Our target is a prenyltransferase alpha-alpha toroid domain-containing protein from a Candidatus Bathyarchaeota archaeon, possibly just one domain of it.

Here is its sequence: MLLKETLDYVRACEKPYGGFTVVPNTSTPYMEHVYYGVSTLNLLGGRLKYPNQTTELVLKCQNANSGFARSDVGISTFEDTFYAVSILKTIEERWLFA

And here is the 87-residue minibinder we start from: MKYLEKFLEKMNFDPDFLKQLIENPELFLKMVEILPEKLLKIFAKNFLSGIERYLGEGGAEKVKKEFIALVDENDVENKELVKKILQ

Co-folded model of the target and the binder:
């Protein structure tokens, strides 16, 4: 019961264009929030509604140099790179694999 | 792991990105925690190539020793893994 309510809330924060926000009225998913949303769904046995879109969003944050930024208009940080790698690993292992 | 493997193979460490990791080696250890050994070897190969390019062979050896020394001596398995991937 409490688990289902948590899953429903996290899924309500998932965006059809990919990623997650903290509140419904913000439109820009940041890498940190996508990481926490994906990690929460994975931990609780849920699934992304939009796994392809989330993958695409994360890949748009990749810069030519080596890594990922917090958004598609930022510089790479290793912290955001760790988040991106963890997100992609989870999606490929659990939700996009076929 | 097709996407992740391709990303790691194409990873090109520039000086600013290398500096972030060298100055914050705990972030390297976070990657060790989440990646299987096959992917860790790819990641480490590109990291070591970048270190040698910008710090030379002597600088690369110092960084390797520093990163290995950060692993808890009591975590023998993790220490041996880090040594292996940084060869």
């Amino acid at each position: 019961m409490l688990l289902k309510e948590t899953l429903d809330y996290v899924r309500a924060c998932e965006k059809p264009y990919g990623g997650f926000t903290v509140v419904p009225n913000t439109s820009t998913p940041y890498m940190e929030h996508v990481y926490y949303g994906v990690s929460t769904l994975n931990l609780l046995g849920g699934r992304l509604k939009y796994p392809n879109q989330t993958t695409e969003l994360v890949l748009k944050c990749q810069n030519a140099n080596s890594g990922f930024a917090r958004s598609d208009v930022g510089i790479s940080t290793f912290e955001d790179t760790f988040y991106a790698v963890s997100i992609l690993k989870t999606i490929e292992e659990r939700w996009l694999f076929a | 792991m097709k996407y992740l493997e391709k990303f790691l193979e194409k990873m090109n460490f520039d000086p600013d990105f290398l500096k972030q990791l060298i100055e914050n080696p705990e972030l390297f250890l976070k990657m060790v925690e989440i990646l299987p050994e096959k992917l860790l070897k790819i990641f480490a190969k590109n990291f070591l190539s970048g270190i040698e390019r910008y710090l030379g062979e002597g600088g690369a050896e110092k960084v390797k020793k520093e990163f290995i020394a950060l692993v808890d001596e009591n975590d023998v398995e993790n220490k041996e893994l880090v040594k292996k991937i940084l060869q």

The site is mostly helical. Target residues F78, F82 and V85 offer a nonpolar surface, with E79, K89, E92 and E93 supplying charges and the loops around Q62, N65 and S76 supplying polar groups. The binder meets it mainly with its first three helices.

No binding experiment backs what follows: structures and outcomes alike are predictions. Every change is in the binder, and each variant is compared with the baseline, the best design so far.

## L4R and I34V

We begin with L4R and I34V, and computed binding goes down. In the baseline, L4 in helix 1 lies against target V85 and K89, while I34 in helix 3 covers target F82, V85 and S86. The variant cannot be placed reliably. Arginine may sit badly beside a lysine, or valine may be too short, but we cannot separate the two.

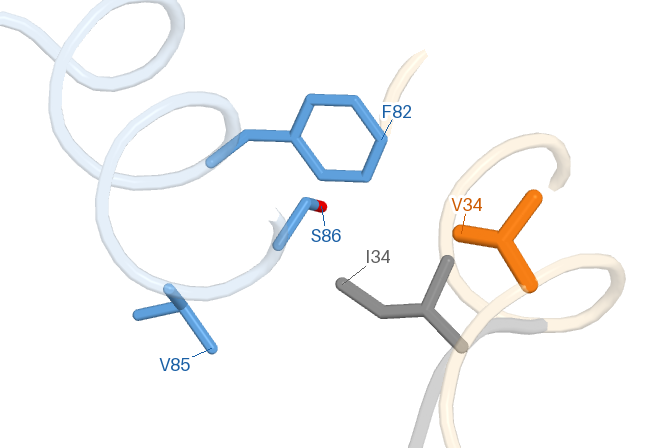
I34V near target F82, V85 and S86, with the old side chain gray, the new one orange and target residues blue. Each close-up shows one of several predicted models, with close polar atoms joined by dashes; the discussion ignores those that don't recur across predictions.

## K2L and Y3F

K2L with Y3F leaves predicted binding about level, so the baseline stands. In helix 1, K2 only grazes target E92, and leucine finds no lasting contact. F3 keeps target L59 and trades E92 for L88, suggesting that the ring has more than one acceptable resting place.

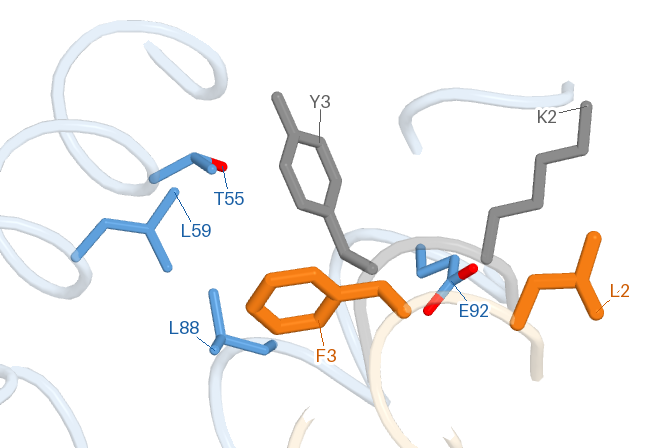
Y3F and K2L with target T55, L59, L88 and E92.

## F7N and N24R

F7N together with N24R is predicted to strengthen binding, and becomes the baseline. N7, in helix 1, gives up phenylalanine's contact with target V85 but hydrogen-bonds to Q62 and still touches F68. Loop position 24, previously without a steady partner, now forms a salt bridge with target E79. Either change could outweigh the hydrogen bonds lost elsewhere.

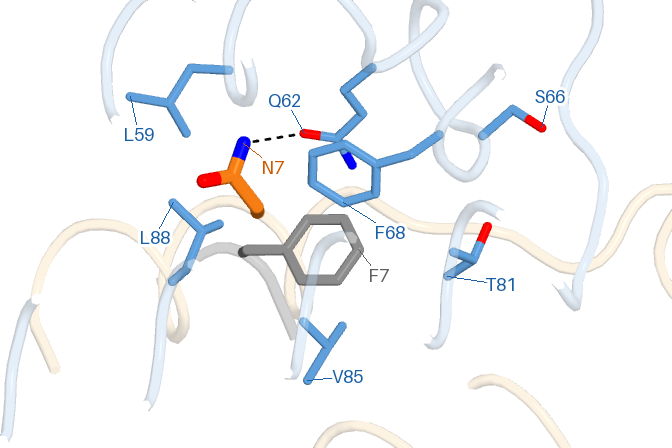
F7N among target Q62, F68 and V85.

## L27V

With L27V, the binder is less likely to bind, by the model. Leucine in helix 3 rests on target F78; valine touches F78, E79 and F82. The contacts don't explain the loss, though valine's weaker taste for helices might. We keep leucine.

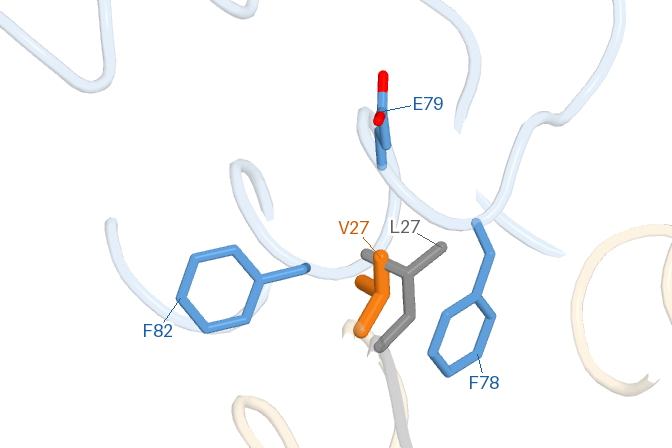
L27V beside target F78, E79 and F82.

## F17G, R24M and M31S

Combine F17G, R24M and M31S, and computed binding goes down sharply. F17 in helix 2 and M31 in helix 3 both lie against target F78 and T81, while R24 pairs with E79. The variant has no dependable bound position, plausibly because it sheds nonpolar bulk and a charge at once.

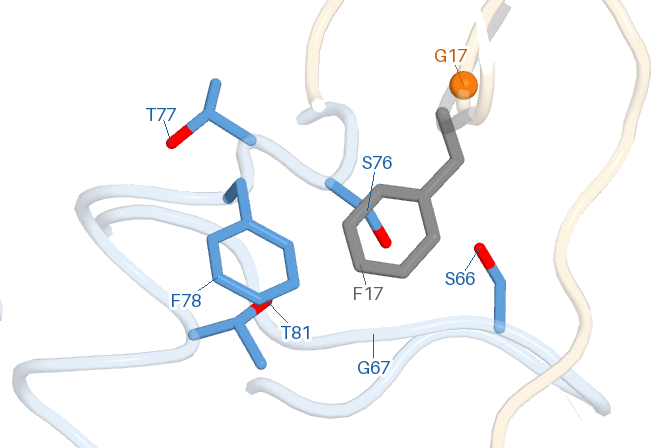
F17G, with the variant laid onto the earlier design's pose, near target G67, T77, F78 and T81.

## Y3F

Y3F on its own is expected to make little difference, and tyrosine stays. The ring shifts from target L59 to T55 while remaining against E92. Apparently the hydroxyl contributes little.

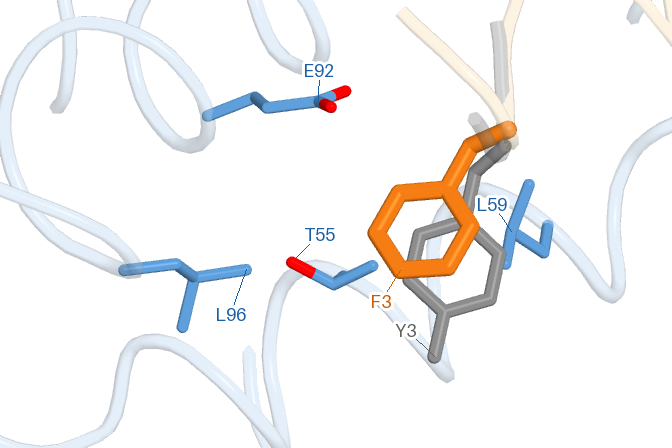
Y3F alongside target T55, L59 and E92.

## L4Y

L4Y is expected to hurt. Leucine fits against target V85, L88 and K89. Tyrosine leaves V85, reaches E92 and hydrogen-bonds to E93, while binder M11 loses target G67 and T81. Perhaps the large ring displaces this end of the binder, costing more than the new bond repays.

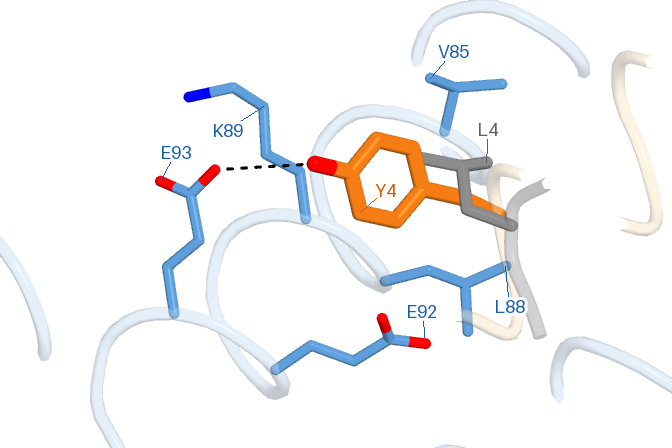
L4Y against target V85, L88, K89, E92 and E93.

## K10R

After K10R, computed binding holds steady. Lysine in helix 1 already touches target Q62, and arginine adds a hydrogen bond to it. Such a bond may gain little when water is an equally good partner. We retain lysine.

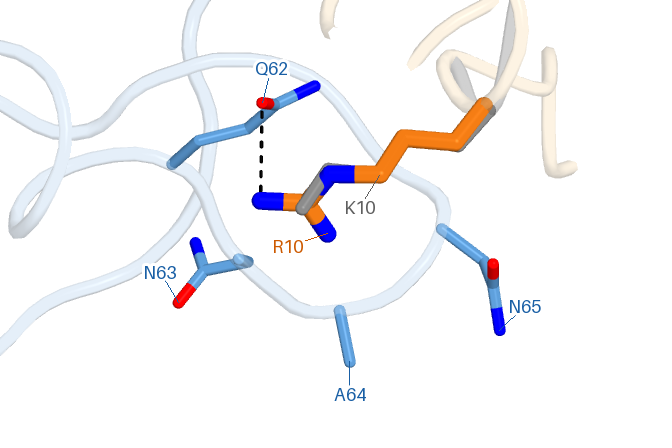
K10R next to target Q62 and N65.

## N7I

N7I makes the binder more likely to bind, by the model, and we carry it forward. Isoleucine loses asparagine's side-chain hydrogen bond to target Q62, keeps the backbone one, and nestles against F68 and L88. Backbone bonds from binder Y3 to target E92 and from I34 to target K89 also return. I infer that a compact hydrophobe suits this spot better than an amide.

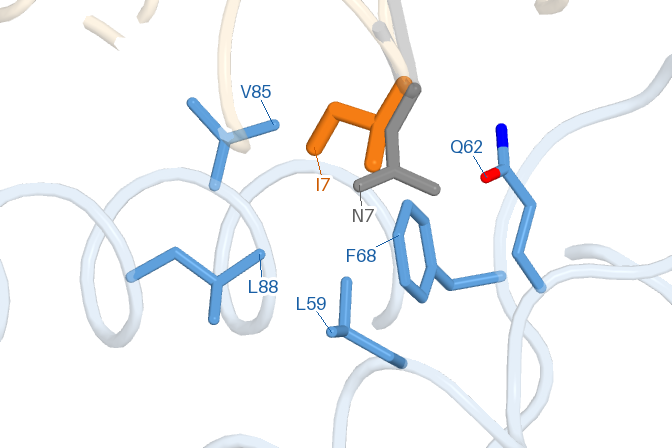
N7I amid target Q62, F68 and L88.

## F17H and I34H

F17H with I34H is predicted to weaken binding greatly. F17 spreads across target G67, S76, T77, F78 and T81, whereas histidine only hydrogen-bonds to S76. H34 gains a bond to target S86 but loses V85. Polar bonds seem a poor exchange for nonpolar cover, though neither change is tested alone.

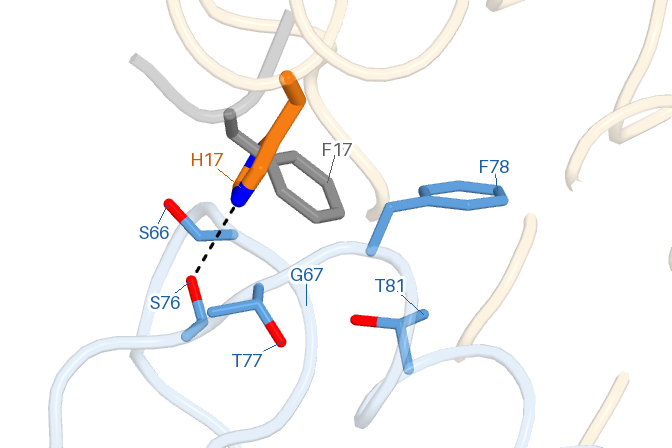
F17H facing target G67, S76, T77, F78 and T81.

## L4V, N12E and D72E

With L4V, N12E and D72E, computed binding goes up, and this becomes the baseline. V4 keeps leucine's target partners, V85, L88 and K89, with less bulk. Loop residue E12 keeps a backbone hydrogen bond to target N65 and now also leans on that residue, while binder D14 regains its bond to N65. Binder position 72, in helix 5, has no steady contact either way. The credit belongs to the set.

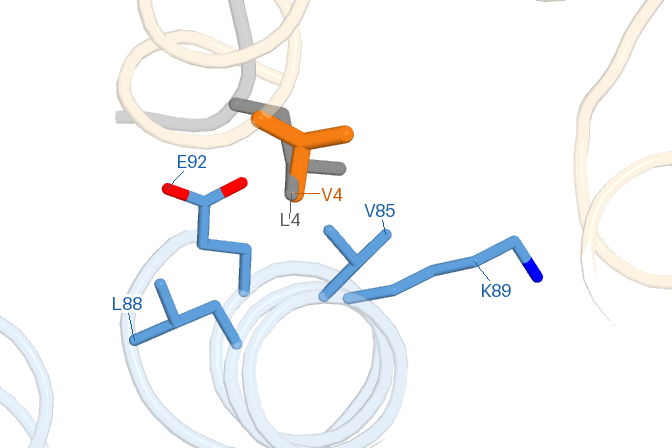
L4V with target V85, L88 and K89.

## K10N, M11L and Q20E

K10N, M11L and Q20E are together expected to neither help nor hurt, so we leave them behind. N10 gains a backbone hydrogen bond to target S66, and L11 settles against T81. In helix 2, E20 keeps glutamine's bond to the backbone of target F78 and adds one to that of E79, but brings two negative charges close. Gains and costs may cancel.

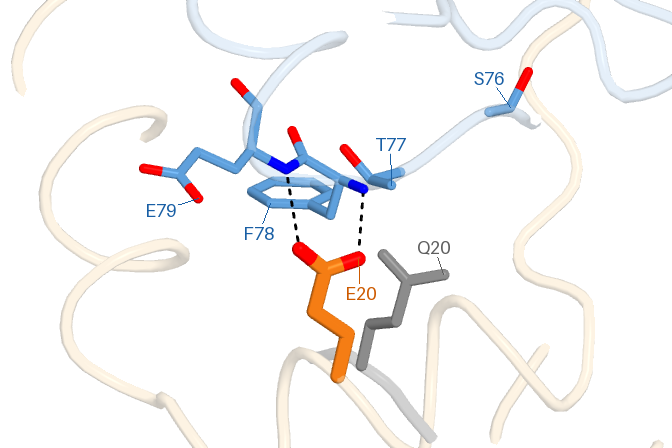
Q20E near target T77, F78 and E79.

## Y3M and F43A

Y3M plus F43A is predicted to weaken binding. M3 keeps target T55 and E92 and picks up L88, but loses L59 and F97. In helix 4, alanine no longer reaches target F78 as F43 did. Either lost ring could be responsible, and the baseline keeps both.

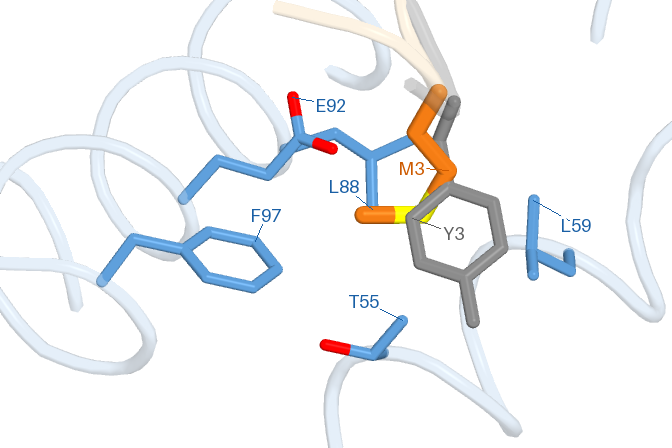
Y3M among target T55, L59, L88, E92 and F97.

## I7M, F13H and I34L

Given I7M, F13H and I34L, the binder is far less likely to bind, by the model. M7 leaves target F68 for S66 and T81, and H13 loses the loop's faint touch on target F78. L34 keeps target F82 and S86 and adds V85, but drops the backbone bond to K89. Shape may matter as well as hydrophobicity, though the blame cannot be assigned.

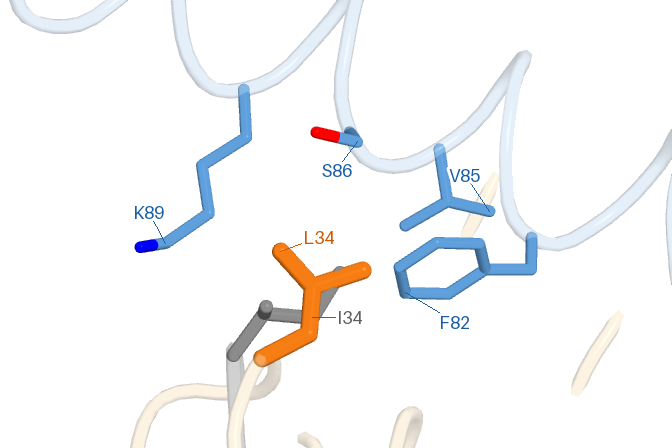
I34L beside target F82, V85, S86 and K89.

## I7T and L21D

Computed binding goes down with I7T and L21D. Threonine still touches target F68, and the backbone bond moves from S66 to Q62. In helix 2, aspartate meets target F78 just as leucine did. Both changes put polar groups against aromatic rings, probably an expensive place to shed water.

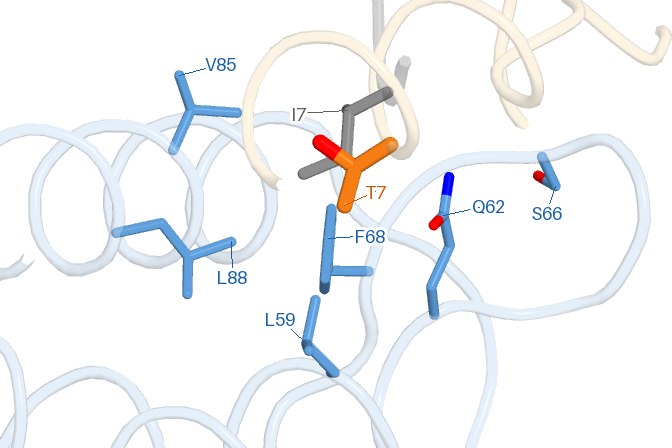
I7T near target Q62, S66 and F68.

## F13Y and L21E

F13Y with L21E is expected to hurt badly. Position 13 trades a light touch on target F78 for one on N65. E21 remains against F78, again setting an acid on a nonpolar ring. That echoes L21D and makes the charge a likely culprit, although neither acid is tried alone.

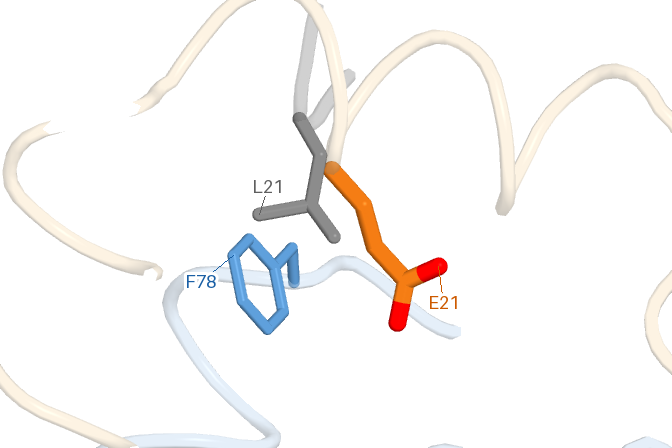
L21E against target F78.

## The design and the site

The best design carries L4V, F7I, N12E, N24R and D72E. Its predicted binding is far stronger than the start's, and its interface is modelled with confidence.

Its sequence is: MKYVEKILEKMEFDPDFLKQLIERPELFLKMVEILPEKLLKIFAKNFLSGIERYLGEGGAEKVKKEFIALVEENDVENKELVKKILQ

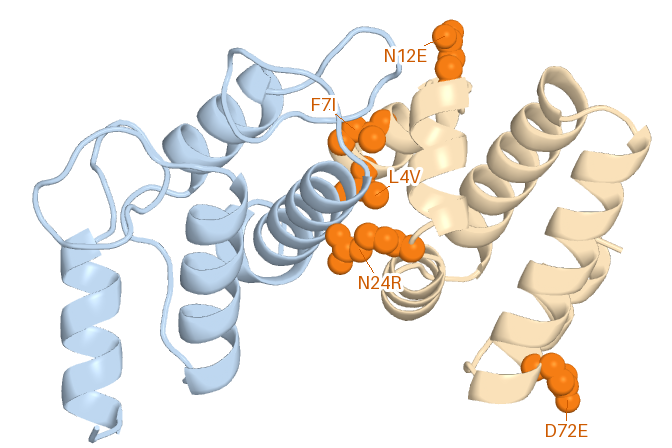
The whole final complex, with the target pale blue, the binder pale orange and side chains that differ from the start as orange spheres.

So what does this target want? The predictions favor nonpolar cover for target F78, F82 and V85, supplied by binder F17, L21, L27, M31, I34 and F43. Along helix 1, they favor an aromatic ring at position 3, a compact aliphatic side chain at 4, and isoleucine at 7 against target F68.

Around that core, the favored design pairs R24 with target E79, Q20 with the backbone of target F78, and E12 and D14 with target N65, though none of these is tested in isolation.

The predictions argue against tyrosine at binder position 4 and valine at 27. Less certainly, since those changes come in groups, they argue against arginine at 4, acids at 21, and small or polar replacements in the nonpolar core. Above all, they do not reward an extra hydrogen bond that comes at the expense of nonpolar fit.